The target is a coiled-coil protein from Legionella.

Target sequence: MPEGLFKCAYDDNPESYIQEIRSDLLVLNENTNANSVQFLASRIARKINVLVCLCQLHEKKIPQSYTASLTIQTLATRQQWLQQLEHKIHSLEEQKQSLARRLTECLKRSPRDDQAILILQKDLGELEKQITLAKETEKKMTS

Starting nanobody (VHH) sequence, numbered sequentially along the chain: DVQLVESGGGLVQPGGSLRLSCAASESINDDTTMAWYRQGPGEQRELVAVILGGDETSYADSVKGRFTISRDNAKNMVYLLMSNLRPEDTAVYYCNRIAQDPWGQGTQVTVSS

Backbone model:
């Protein structure tokens, strides 16, 4: 088992973490806002790291059949999260393309609407930032 | 944190040309929107040129036809080729991911006879 970067305590309850992740996945499924997607992706990733830590810790101290079951549940939960996150990132990329087209149109207008340009570039920048952070979270968890 | 270092500015006569370069400290992928901005004395930083994912470009009307933005993602470089420069192009030029922090120090372009 690779060494985790995350710390956990033996008393942490894996079932509680699984339940929290399932709740977060329901919220992720409903959200299209880039800040919410990035925030939830990061929170779920941290909770999955705790589950990995618990799998390793319990492997040393608990019957192997329980540890195998926990490992299977952890992998299934991670796979569900990756699939949902990938779909949400693609949705955010569609929003990015829409903002990019609007910015391009504003740049072509004469006279320029400087206020619209300012708003659109800030929105596009924030969206790209959040997509990047969500993709970094996805990449860390697929390695 | 991405760090950006602009270079290639200088003093040039009206009608002249300059090529600005921007080195990024981390990989810039093909999907990242990169931009050049400029800030004249006492003015706010304004968007001059943008290069989108897929290398589609767009320009402020004041520079269209005279400036060309490009990038080389393998080298983590973004460029601004400026031609037919005018005194009103005098500014500090900044390169960045669209409207994100942090900003580099910029590079001064002065167009004067």
């Amino acid at each position: 088992m690779p060494e985790g970067l995350f710390k956990c305590a033996y008393d942490d309850n894996p079932e509680s973490y699984i339940q929290e992740i399932r709740s977060d996945l329901l919220v992720l499924n409903e959200n299209t806002n880039a800040n919410s997607v990035q925030f939830l992706a990061s929170r779920i990733a941290r909770k999955i790291n705790v589950l990995v830590c618990l799998c390793q810790l319990h492997e040393k101290k608990i019957p192997q059949s329980y540890t195998a079951s926990l490992t299977i549940q952890t992998l299934a939960t991670r796979q569900q999260w990756l699939q949902q996150l990938e779909h949400k990132i693609h949705s955010l990329e569609e929003q990015k393309q829409s903002l990019a087209r609007r910015l391009t149109e504003c740049l072509k207008r004469s006279p320029r609407d400087d206020q619209a340009i300012l708003i659109l570039q800030k929105d596009l920048g924030e969206l790209e930032k959040q997509i990047t952070l969500a993709k970094e979270t996805e990449k860390k968890m697929t390695s | 944190d991405v760090q950006l270092v602009e270079s290639g500015g200088g003093l040039v006569q009206p009608g002249g040309s300059l090529r600005l370069s921007c080195a990024a400290s981390e990989s810039i992928n093909d999907d990242t929107t990169m931009a050049w901005y400029r800030q004249g004395p006492g003015e706010q930083r304004e968007l001059v040129a943008v290069i989108l994912g897929g290398d589609e470009t767009s320009y402020a009307d004041s520079v269209k036809g005279r400036f060309t933005i490009s990038r080389d993602n393998a080298k983590n470089m973004v460029y601004l080729l400026m031609s037919n420069l005018r005194p009103e192009d005098t500014a500090v030029y900044y390169c960045n991911r669209i409207a994100q922090d942090p900003w580099g120090q910029g590079t001064q372009v002065t167009v004067s006879s």

Every structure and binding effect described here is a computed prediction rather than a measurement.

The first candidate carries A99E, and against the running best it loses heavily on predicted affinity. In the starting design, Ala99 of the binder's CDR3 rests against target Gln121. With glutamate there, no reliable binding pose emerges. A longer, charged side chain may be hard to accommodate so close to the target helix.

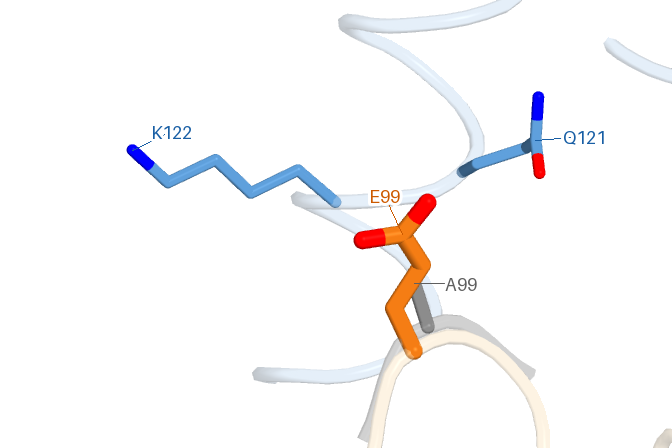
A99E beside target Gln121 and Lys122, with the old side chain in gray, the new one in orange and target residues in blue. Here and below, any dashes link polar atoms that lie close in one sampled model; the text counts only contacts that most of the models share.

The neighbouring swap, I98V, is predicted to be a strongly affinity-reducing change. Ile98 packs against target Gln121 and Leu124, whereas the valine variant cannot be placed with confidence. Valine is only one carbon smaller, so the starting interface may have little packing to spare.

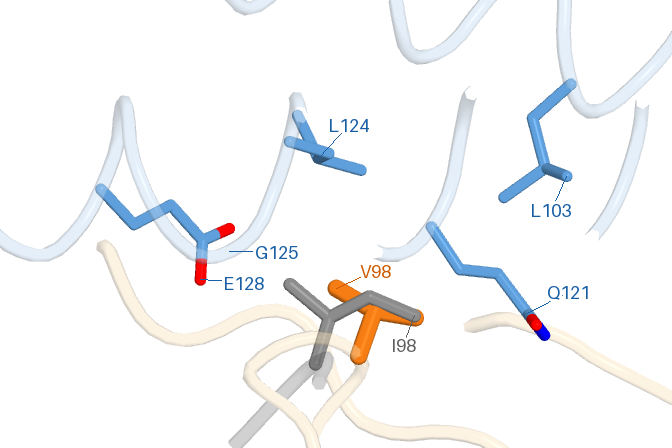
I98V with target Leu103, Gln121, Leu124 and Glu128.

T33S+I98V is likely a major setback. Thr33, in CDR1, touches target Leu124 and hydrogen-bonds to Glu128, including through a backbone group. Serine keeps the hydroxyl and gives up a methyl, but the complex is again too uncertain to interpret. Since I98V alone does as much harm, this says little about serine.

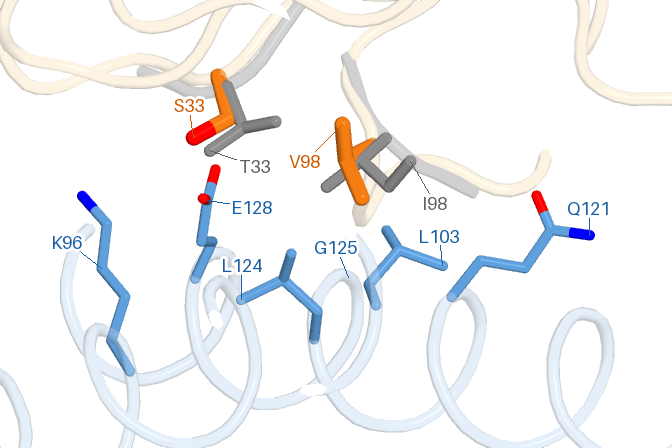
T33S+I98V laid onto the earlier design's pose, near target Gln121, Leu124 and Glu128.

The predicted consequence of I98V+A99S+Q100N is greatly weakened binding. The original CDR3 residues lie along target Gln121, Leu124 and Gly125, and their replacements yield no dependable pose. The polar Ser99 and shorter Asn100 evidently do not make up for the valine, but their own effects cannot be separated. The starting design remains the running best.

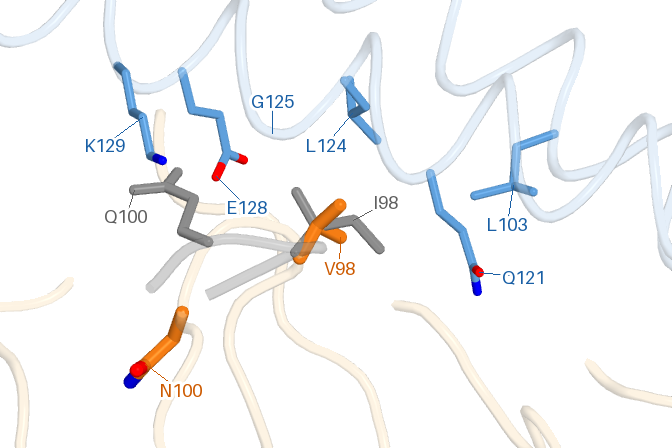
I98V and Q100N near target Gln121, Leu124, Gly125 and Lys129.

For the L52F variant, the predicted strength of binding grows. Leu52, in CDR2, packs only on target Ala100, while phenylalanine also reaches Leu103 and Leu124. The broad aromatic ring probably covers this hydrophobic patch more completely. Elsewhere, binder Ser58 gains a hydrogen bond to target Thr104, and binder Asp61 a backbone-to-backbone bond with target Leu107, although binder Gln100 loses touch with Gly125. L52F is carried forward.

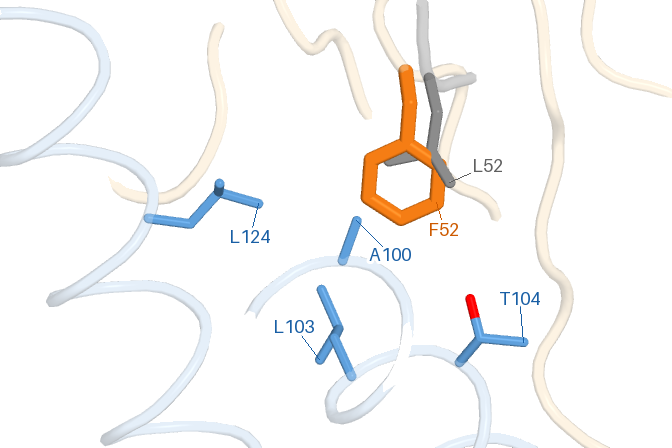
L52F among target Ala100, Leu103, Thr104 and Leu124.

Against the running best, T32I+T33S wins on predicted affinity. In CDR1, Thr32 only grazes target Glu128, whereas isoleucine packs against it, plausibly along the nonpolar stem of the glutamate. Ser33 preserves the hydrogen bonds that threonine makes to Glu128, so the methyl appears dispensable here. Neither swap can be credited alone, and both enter the running best.

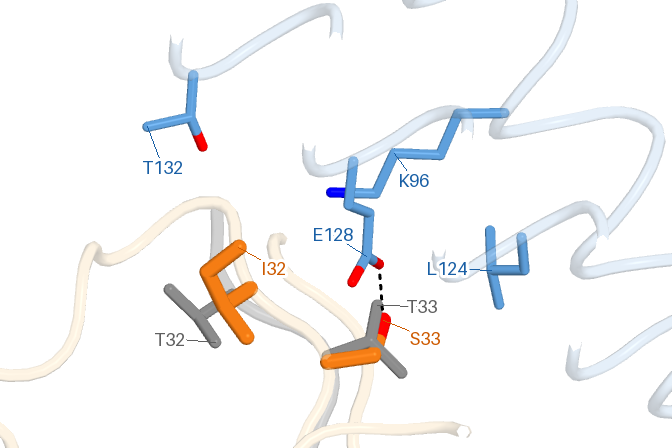
T32I+T33S with target Lys96, Leu124, Glu128 and Thr132.

In the modelled complex, E56Q is an affinity-enhancing change. Glu56 of CDR2 has no persistent partner, and glutamine merely brushes target Ala100. Larger differences appear in CDR1: Asp30 gains a backbone hydrogen bond to target Lys96, Asp31 packs on target Ile131, and Ile32 loses its packing on Glu128. Removing an unpaired charge may help the binder settle, though the local contact hardly explains the gain. The swap is kept.

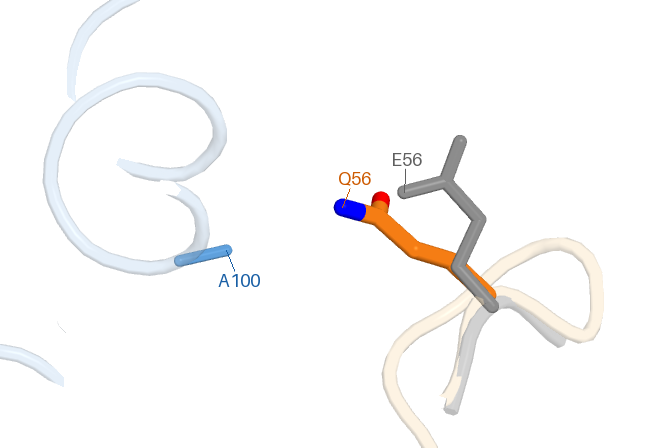
E56Q beside target Ala100.

I98V, now made on this running best, is likely a wash. Valine packs on target Gln121 and Leu124 just as isoleucine does. The contrast with the starting design suggests that the accumulated swaps secure the pose well enough to tolerate a smaller side chain. A swap's effect can thus depend on the rest of the binder. The running best retains Ile98.

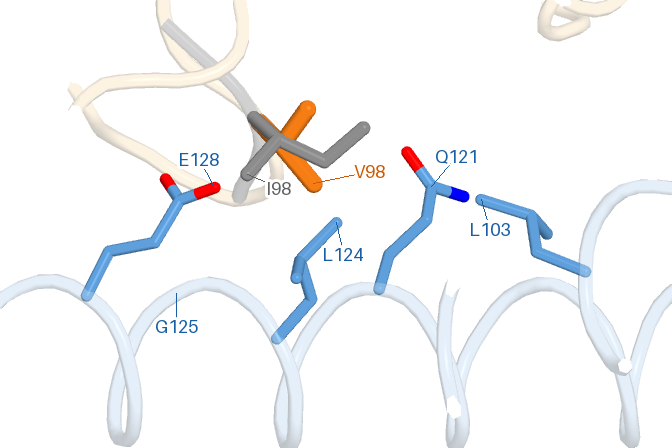
I98V near target Gln121, Leu124 and Gly125.

The computed consequence of S33Y+F52M is much weaker binding. The binder adopts a different pose, in which Tyr33 lies against target Leu103, Gln121 and Leu124, and the hydrogen bonds from position 33 to Glu128 are gone. Met52 still meets target Ala100 and Leu103 but no longer Leu124. The bulky tyrosine may compete for the patch that Phe52 covers, although either swap could be responsible.

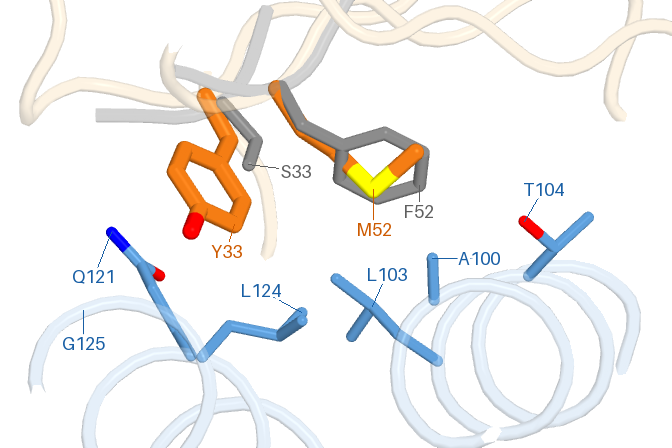
S33Y+F52M near target Ala100, Leu103, Gln121 and Leu124, with the old binder laid onto the new pose.

For the D31G variant, modelled binding strength shrinks sharply. Asp31 forms a salt bridge with target Lys135, packs on that lysine and Ile131, and makes a backbone hydrogen bond to Lys96. Glycine holds no lasting contact, and the pose changes. The aspartate therefore seems to anchor CDR1, a benefit that outweighs its proximity to the like-charged target Glu93.

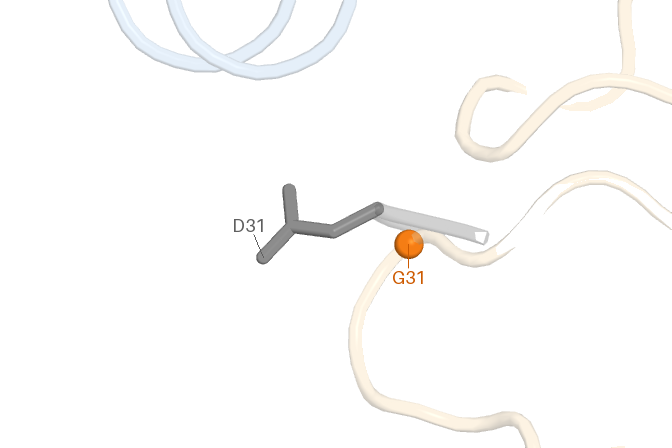
D31G with the old binder laid onto the new pose, where no target residue is close enough to be drawn.

V50E loses to the running best by a wide margin in predicted affinity. Val50, in CDR2, makes only glancing contact with target Leu103 and Leu107, yet glutamate leaves the binder without a credible pose. Burying a carboxylate beside leucines would strip it of water without supplying a partner. Even a lightly engaged position can be unsuited to charge.

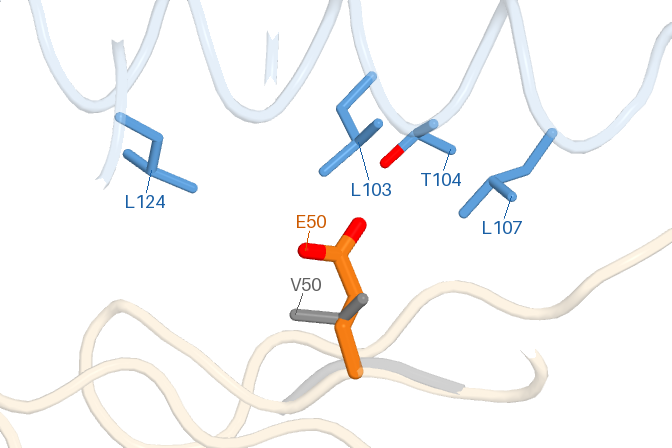
V50E laid onto the earlier design's pose, near target Leu103, Thr104, Leu107 and Leu124.

D30W+D31N+F52L is computed to reduce affinity severely, and no trustworthy pose is found. Tryptophan adds bulk where Asp30 makes its backbone bond to target Lys96, Asn31 lacks the charge to pair with target Lys135, and Leu52 reverses the earlier gain in hydrophobic reach. Any of these could contribute.

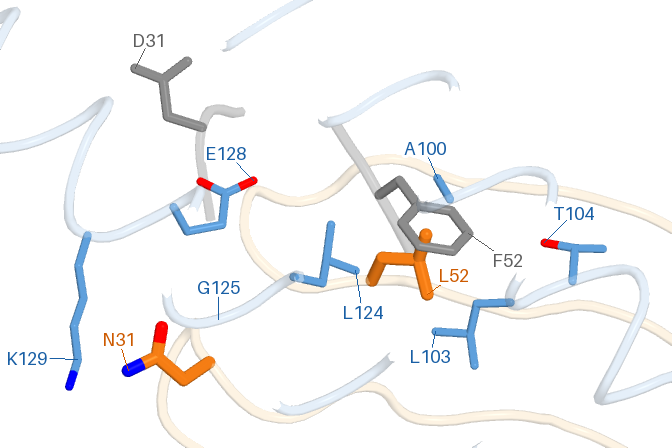
D31N and F52L with target Ala100, Leu103, Leu124, Glu128 and Lys129.

D31L is likely a serious setback. The binder shifts to another pose, where Leu31 packs on target Glu128 and Lys129 and makes a backbone hydrogen bond to Gln121, in place of the contacts with Lys96, Ile131 and Lys135. Glycine, leucine and asparagine all lack the negative charge, which supports the inference that the salt bridge helps fix the binder's position.

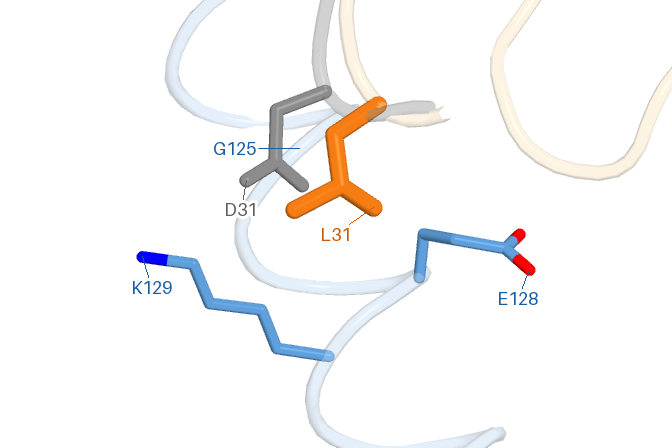
D31L near target Gly125, Glu128 and Lys129, with the old binder laid onto the new pose.

The expected consequence of G53Y+I98F is substantially weakened binding. Gly53 of CDR2 has no regular contact, and tyrosine scarcely reaches target Lys96. Phe98 extends beyond Gln121 and Leu124 to target Leu103, Gly125 and Glu128, and framework Leu47 gains a backbone hydrogen bond to target Arg112. However, binder Asp30 loses its bond to Lys96, and Asp31 its packing on Ile131 and Lys135. The added bulk, from either swap, may lever CDR1 away, so a wider local contact need not improve the whole interface.

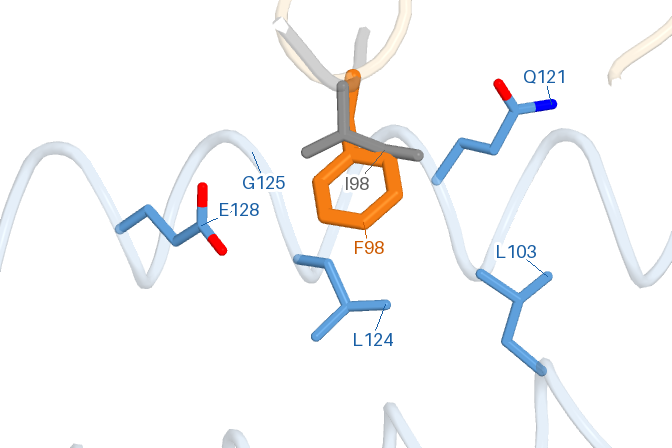
I98F among target Leu103, Gln121, Leu124, Gly125 and Glu128.

For S58A+I98V+A99G, the predicted strength of binding grows. Ala58, in CDR2, gives up serine's hydrogen bond to target Thr104 but still packs against it. Val98 maintains contact with target Gln121 and Leu124, while Gly99 only skims Gln121 and Lys122. Because I98V alone is neutral on this background, the gain presumably involves the other swaps or their combination. Smaller side chains may allow a closer fit, but the contacts do not establish why. All three swaps are kept.

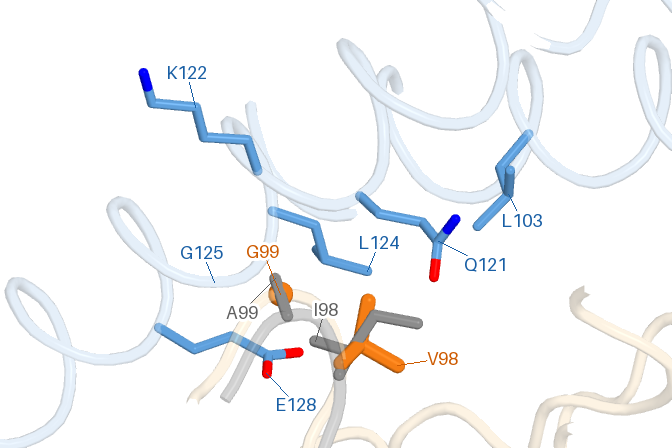
I98V and A99G near target Gln121, Lys122, Leu124 and Gly125.

This candidate is the best overall, combining T32I+T33S+L52F+E56Q+S58A+I98V+A99G. Its modelled interface is confident, and it is predicted to bind far better than the starting design.

Final sequence: DVQLVESGGGLVQPGGSLRLSCAASESINDDISMAWYRQGPGEQRELVAVIFGGDQTAYADSVKGRFTISRDNAKNMVYLLMSNLRPEDTAVYYCNRVGQDPWGQGTQVTVSS

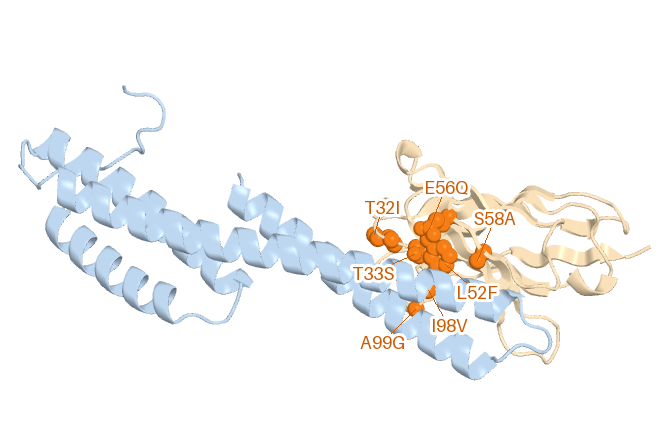
The whole final complex, with the target in pale blue, the binder in pale orange and side chains that differ from the start as orange spheres.

Against this target, the predictions favor a hydrophobic centre held in place by polar contacts. Target Ala100, Leu103, Leu107 and Leu124 form that centre, met by an aromatic ring at binder position 52, leucine at 47 and a modest branched side chain at 98. In CDR1, they favor aspartate at 31 to pair with target Lys135, backbone bonds from positions 30 and 31 to Lys96, and a small hydroxyl-bearing residue at 33 for Glu128. Neutral glutamine is preferred to glutamate at 56, where it ultimately hydrogen-bonds to target Gln97, and small residues suit 58 and 99.

The final model also has binder Tyr37 hydrogen-bonded to target Gln121, binder Gln100 to target Lys129 and the backbone of binder Asp61 to target Leu107, with binder Glu46 forming a salt bridge to target Arg112. The importance of these contacts is not tested individually.

The predictions disfavor glutamate at binder positions 50 and 99, and loss of the charge at 31. Large aromatic residues at 30, 33, 53 and 98 also warrant caution, although each appears only alongside other swaps. Added bulk seems most useful where it covers the target's hydrophobic patch while leaving the CDR1 contacts in place.